The target is peptide methionine sulfoxide reductase MsrA, an enzyme that repairs oxidized methionine, and the binder is a 65-residue minibinder.

Target sequence: MEDGGSASLTPTKFKAKSDKRERAVFAGGCFWGLEYRFRKVDGVTGTAVGYSGGTKSNPTYEDVCSHTTGHAESVMVEFDPASVSYRKLADLFFTEFHNPTTKDRQGPDVGDSYRSVLFYANEAQLKDAKAARAAAQKGLAEPIVTELVSTKTFWPAEEYHQDYINKTGHFLCPIEPPKKSGGG

Starting design: QIDYEPFFEKMTIEELKFYLKRLEHPYKVLEGKSIEERAKAARIIDSNEEQRRVARRVLRRKLAQ

Predicted complex (target, then binder):
Amino acid sequence: MEDGGSASLTPTKFKAKSDKRERAVFAGGCFWGLEYRFRKVDGVTGTAVGYSGGTKSNPTYEDVCSHTTGHAESVMVEFDPASVSYRKLADLFFTEFHNPTTKDRQGPDVGDSYRSVLFYANEAQLKDAKAARAAAQKGLAEPIVTELVSTKTFWPAEEYHQDYINKTGHFLCPIEPPKKSGGG
Amino acid sequence: QIDYEPFFEKMTIEELKFYLKRLEHPYKVLEGKSIEERAKAARIIDSNEEQRRVARRVLRRKLAQ
């Protein structure tokens, strides 16, 4: 798993069971909200927000907000695999942490930088991602549009973006719930 | 057509003022760009304009309380 420099993760308060760490990268709308949600998961030991999936090197927040770089707002999640599985994180991503059925949008945030992407680091993550997507689709009326993409360079966002919601107390990233299948 | 009002109704006055500043983030007309790129920019500009209009309406209502 590569990043675009030394990524400084913002640690959580979780007391890990082991020294092993795994990393996962997700994009699902405003990265402030997505980071906040992942940070509440037991087993997550650190996070960073940033940009991935596009072509511009060393992008700024302004570059990405132009919606011309191909980058998505993304969250890198570091976790203790003895405490939480990648599959569990993927399940939460698809079912709880964003609406995966809206193309190039998340709620009020319109543009390709807000698109749903799962960046898999290896075949095991890809297998789990496909299984999590298939499971999540069963309850939804509209197709999941999440791109499954092999890991690309992760560019950390500016420091003021890191752990934004906890630092400021402002919760600005609402989720528009996806339409559920009828006929349960 | 996205209904923006429910998103803004959940915000505090301070959060709504901050969000309005985010919607003022520069978006640039992409001169010499493909039809697809211009269409993408136009949708974002239209979305931002509609969001600003709705957010200001919600803000005025909250301030009047």

All structures and binding outcomes here are predictions, untested by experiment.

The starting binder meets a site made mostly of loops. Its first helix lies against target Gly107, Pro108, Pro174 and Glu176. Its second runs from target His170 and Leu172 past Trp32 to Tyr61 and Cys65, and its third reaches target His67, Pro108 and Val110. Each mutant is made from and compared with the incumbent, the best design so far.

What does R22E, a charge reversal in helix 2, do?

Prediction: It scores below the starting design and is dropped. Binder Arg22 rests against target Trp32, whereas Glu22 cannot be placed with confidence. A negative charge may be unwelcome near target Asp109, though the uncertain pose makes this tentative.

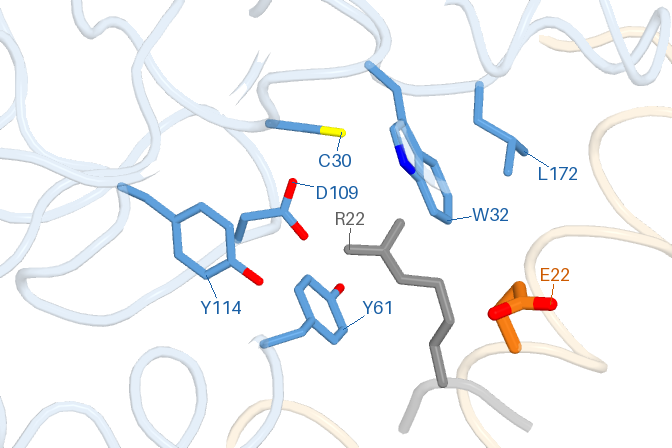
R22E near target Trp32, Tyr61 and Asp109, with the old side chain gray, the new one orange and target residues blue, as in all close-ups. Here and below, any dashes link polar atoms that lie close in one sampled model; the text goes by what most predictions agree on, which may be fewer bonds.

How does F18I, in helix 2, fare?

Prediction: A large gain makes this mutant the incumbent. Binder Phe18 touches target Tyr164 and Leu172, while Ile18 keeps Leu172 and trades Tyr164 for His170. The compact, branched side chain probably fits here more easily than a broad ring.

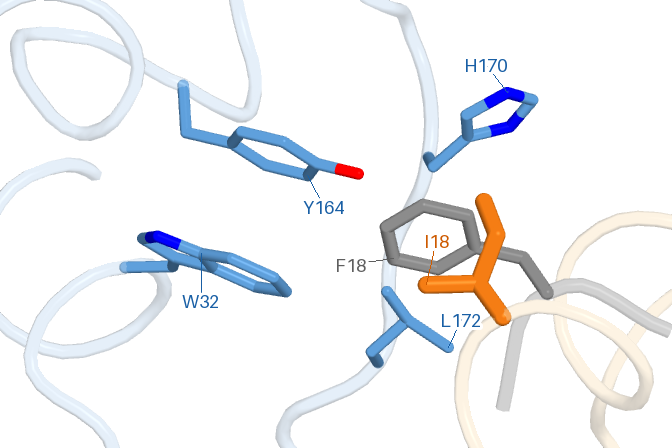
F18I with target Trp32, Tyr164, His170 and Leu172.

What about Y19N, at the next position?

Prediction: It scores far below the incumbent. Binder Tyr19 leans on target Pro108 and hydrogen-bonds to its backbone and to Asp109. Asn19 makes no lasting contact, presumably because it is too short to reach that loop.

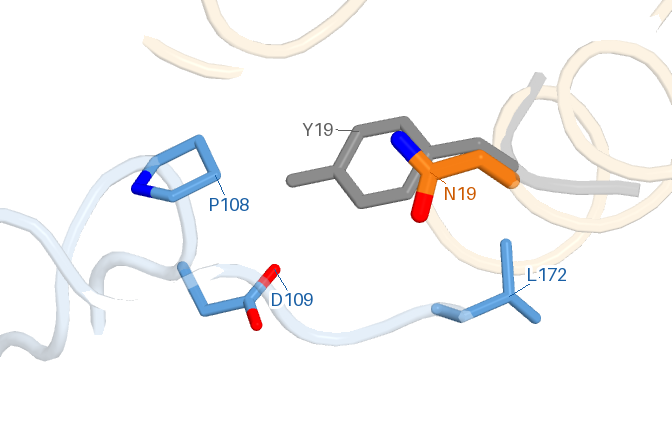
Y19N with target Pro108, Asp109 and Leu172.

What follows from M11Y, in the loop between helices 1 and 2?

Prediction: Modelled affinity is higher, and the change is kept. Binder Met11 touches target Leu172. Tyr11 does too, while adding a hydrogen bond to its backbone and packing against target Pro174, a plausible source of the gain. Elsewhere, binder Phe8 reaches target Pro108 and Ile18 reaches target Trp32, though Tyr19 loses its bond to target Asp109.

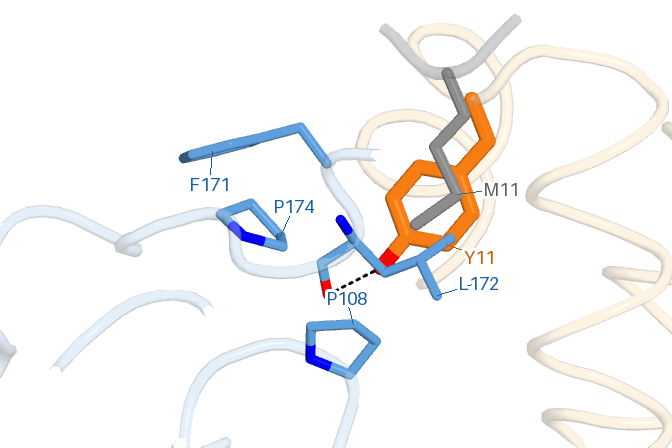
M11Y with target Pro108, Phe171, Leu172 and Pro174.

How does Y19Q compare?

Prediction: It scores level with the incumbent, which stays. Binder Gln19 gives up tyrosine's packing and backbone bond at target Pro108 and only grazes Asp109 and Leu172. Binder Gln51 picks up a bond to that backbone, which may compensate. Since Tyr11 is now present, the contrast with Asn19 could reflect the background as well as side-chain length.

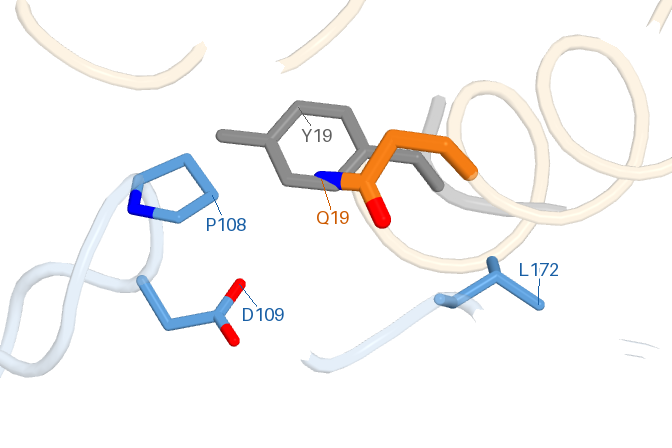
Y19Q with target Pro108, Asp109 and Leu172.

What happens with I18F, which restores the original residue?

Prediction: The result is a large loss. Binder Ile18 nestles among target Trp32, His170 and Leu172, and Phe18 loses His170. Binder Phe8 and Glu15 also shed contacts, suggesting that the ring disturbs how the binder sits.

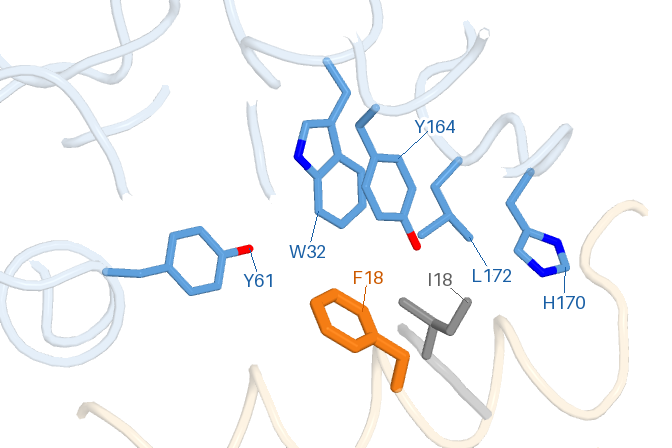
I18F with target Trp32, Tyr164, His170 and Leu172.

What does G32K/K40R, in helices 2 and 3, do?

Prediction: Computed affinity is essentially unchanged, and neither change is kept. Binder position 32 has no regular target contact as glycine or lysine. Binder Lys40 only brushes target His67 and Thr68, and Arg40 finds no stable partner, so little seems to be at stake.

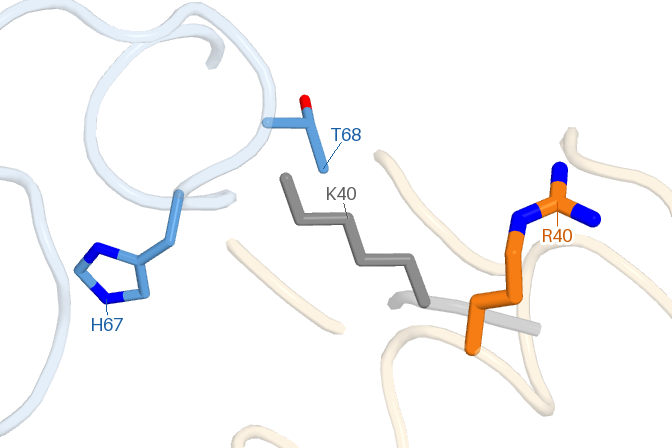
K40R with target His67 and Thr68.

How does R22E/Q51I, in helices 2 and 3, fare?

Prediction: This mutant falls far below the incumbent. Binder Arg22 lies against target Trp32 and Tyr61 and forms a salt bridge with Asp109, while Glu22 offers only a hydrogen bond to Tyr61. Binder Ile51 packs against target Pro108, which Gln51 hardly touches. The lost bridge is a likely cause, but Q51I may contribute.

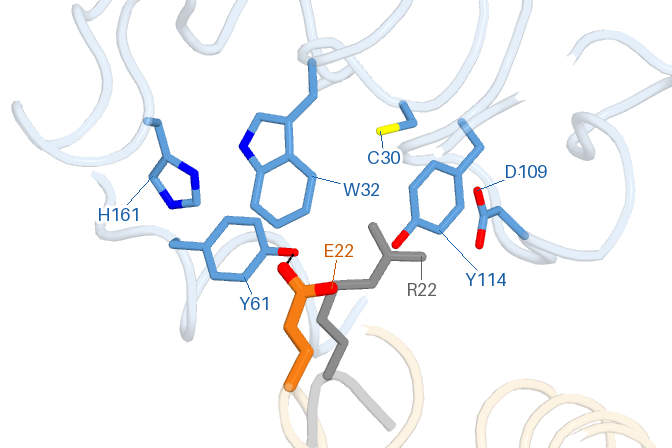
R22E with target Trp32, Tyr61 and Asp109.

What comes of F7W/Y19V, in helices 1 and 2?

Prediction: It is a predicted loss. Binder Trp7 keeps phenylalanine's contacts with target Gly107, Pro108, Pro174 and Glu176 and adds Ile175. Val19 loses tyrosine's hold on target Pro108 and merely skims Leu172. The added contact is not enough, and the two changes cannot be judged separately.

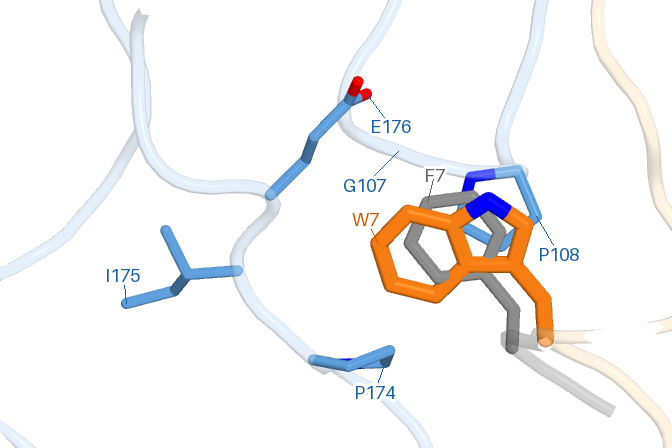
F7W with target Gly107, Pro108, Pro174, Ile175 and Glu176.

What about E14M/I44L, in helices 2 and 3?

Prediction: The score holds steady, so the incumbent remains. Binder Met14 rests on target His170 as Glu14 does, suggesting that this contact needs no charge. Binder Leu44 retains isoleucine's contact with target His67 and adds Val110, without net benefit.

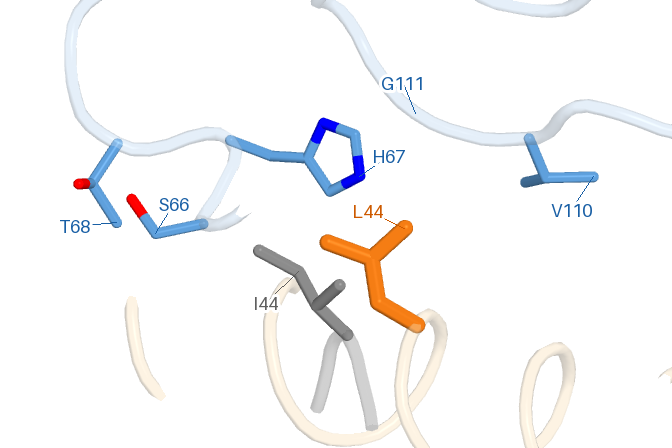
I44L with target His67 and Val110.

How does E31M/S47A, also in helices 2 and 3, compare?

Prediction: It scores above the incumbent, and both changes carry forward. Binder position 31 makes no consistent target contact before or after. Ala47 packs against target Val110, which Ser47 does not reliably touch. Binder Ile44 also reaches Val110, and Gln51 bonds to the target Pro108 backbone. A small nonpolar residue plausibly suits the valine, but neither change is tested alone.

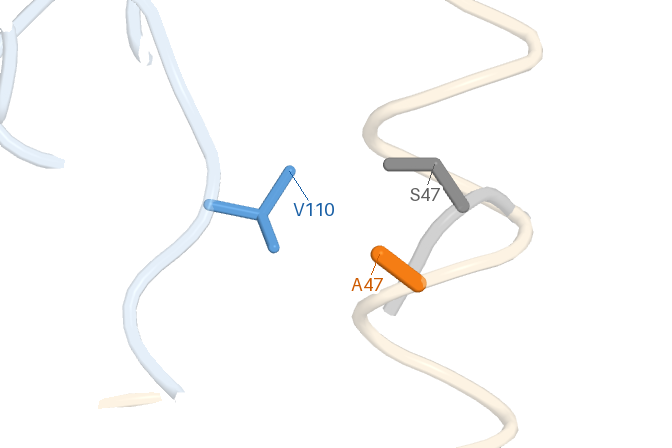
S47A with target Val110.

What does E14A/R22E, both in helix 2, do?

Prediction: Expected affinity is lower, and the pair is discarded. Binder Ala14 scarcely reaches target His170, where Glu14 packs. Glu22 still touches target Trp32 and hydrogen-bonds to Tyr61, but forfeits arginine's salt bridge with Asp109. Either change could contribute, although every mutant carrying Glu22 has lost ground.

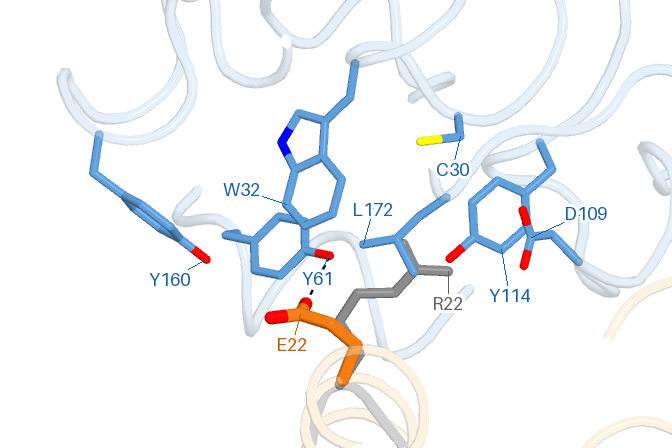
R22E with target Trp32, Tyr61 and Asp109.

How does F7I, in helix 1, fare?

Prediction: It scores below the incumbent. Binder Phe7 spans target Gly107, Pro108, Pro174 and Glu176, while Ile7 reaches only Pro108. A broad ring seems necessary to cover both proline-bearing loops.

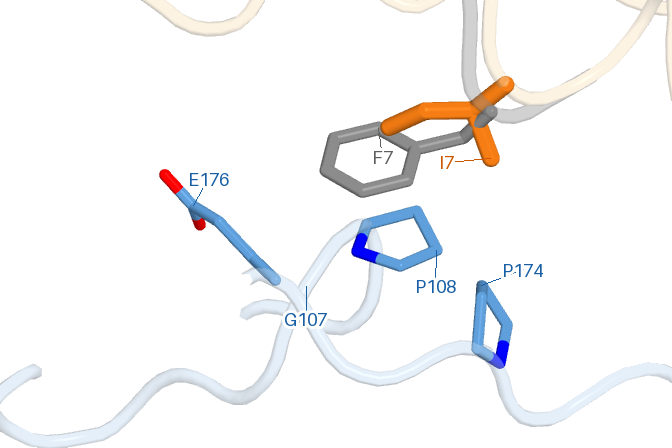
F7I with target Gly107, Pro108, Pro174 and Glu176.

What follows from E15P, early in helix 2?

Prediction: Modelled affinity drops. Binder Glu15 lies along target His170, Phe171 and Leu172 and hydrogen-bonds to the Phe171 backbone. Pro15 loses Phe171 entirely, and binder Tyr11 loses its bond to target Leu172. Proline has no polar side chain to make such a bond and may also alter the helix.

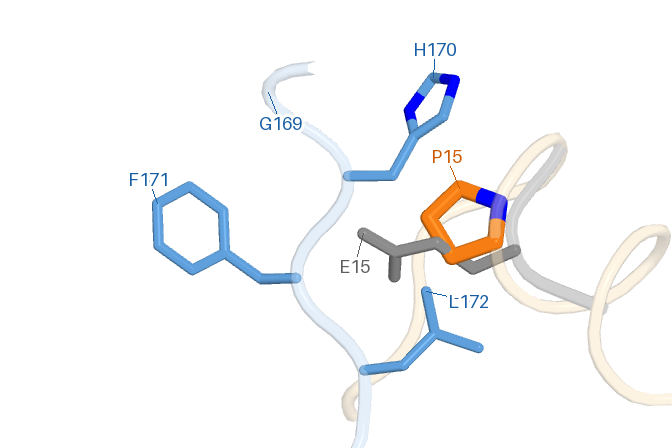
E15P with target His170, Phe171 and Leu172.

What about Y11F/P26F, in the loop and helix 2?

Prediction: The pair brings a large predicted loss. Binder Phe11 touches target Phe171 and Pro174 but, lacking a hydroxyl, loses the packing and backbone bond at Leu172. Phe26 adds target Tyr61 to proline's contact with Cys65. The missing hydroxyl may matter, but so may the new bulk at position 26.

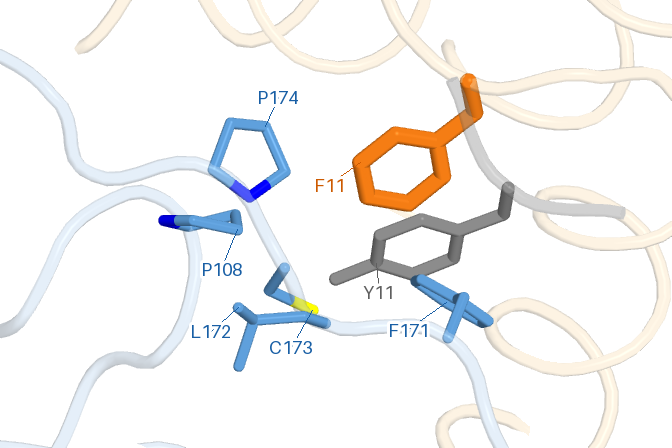
Y11F with target Phe171, Leu172 and Pro174.

How does E14N/I18F, both in helix 2, compare?

Prediction: It scores far below the incumbent. Binder Asn14 loses glutamate's contact with target His170, and Phe18 keeps target Trp32 and His170 but loses Leu172. I18F alone was already very costly, so the ring could account for much of this.

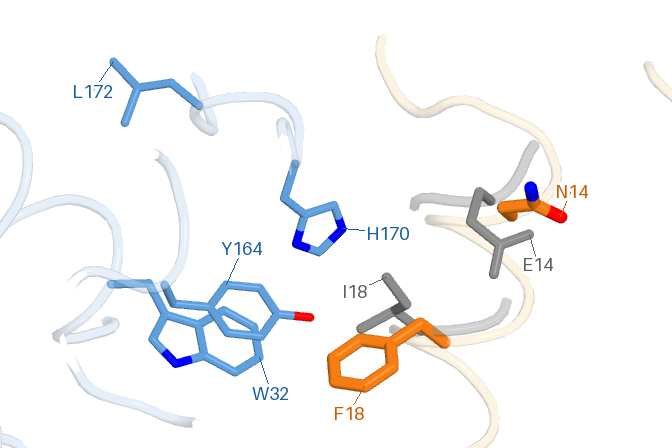
E14N/I18F with target Trp32, Tyr164, His170 and Leu172.

What does Y4F, in helix 1, do?

Prediction: It ties with the incumbent and is not adopted. Binder Phe4 stays against target Pro108, as Tyr4 does, and also touches Val110. The hydroxyl appears dispensable here.

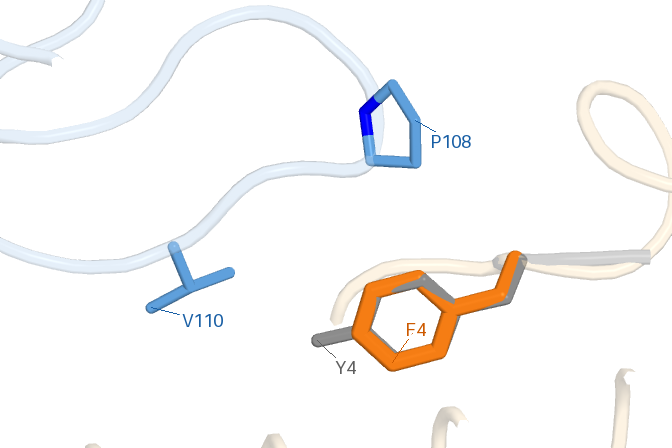
Y4F with target Pro108 and Val110.

The best design overall carries M11Y/F18I/E31M/S47A. It scores far above the start, and its interface is predicted with confidence.

Final design: QIDYEPFFEKYTIEELKIYLKRLEHPYKVLMGKSIEERAKAARIIDANEEQRRVARRVLRRKLAQ

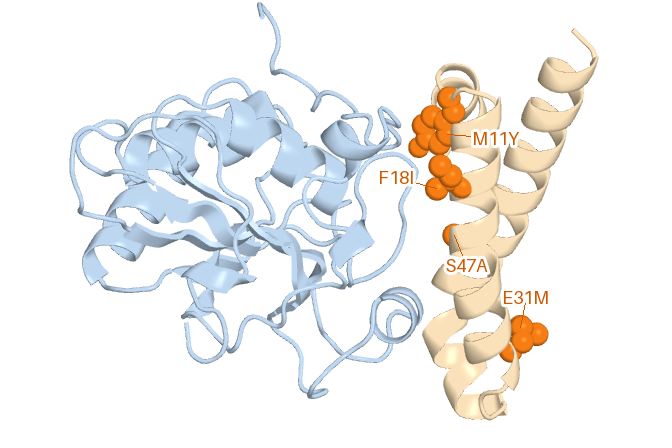
The final complex, with the target pale blue, the binder pale orange and the side chains that differ from the start as orange spheres.

The predictions favor a binder that grips the target loops around Pro108 and Leu172. Binder position 7 suits an aromatic ring spanning target Pro108 and Pro174. Tyr11 and Glu15 supply hydrogen bonds to the backbone of target Leu172 and Phe171. Position 18 favors compact, branched isoleucine among target Trp32, His170 and Leu172, and position 22 favors arginine, lying on target Trp32 and pairing with Asp109.

Tyrosine suits binder position 19, though glutamine is tolerated in the Tyr11 background. Alanine at 47 fits against target Val110, with its benefit seen only alongside Met31. Positions 4, 14, 32, 40 and 44 allow some variation.

The predictions argue most strongly against Phe18 and Asn19 in the binder, and also against Glu22, Ile7 and Pro15. Extra contacts alone are a poor guide: isoleucine beats phenylalanine at position 18 and loses to it at 7, so each side chain needs to match the shape of its own patch.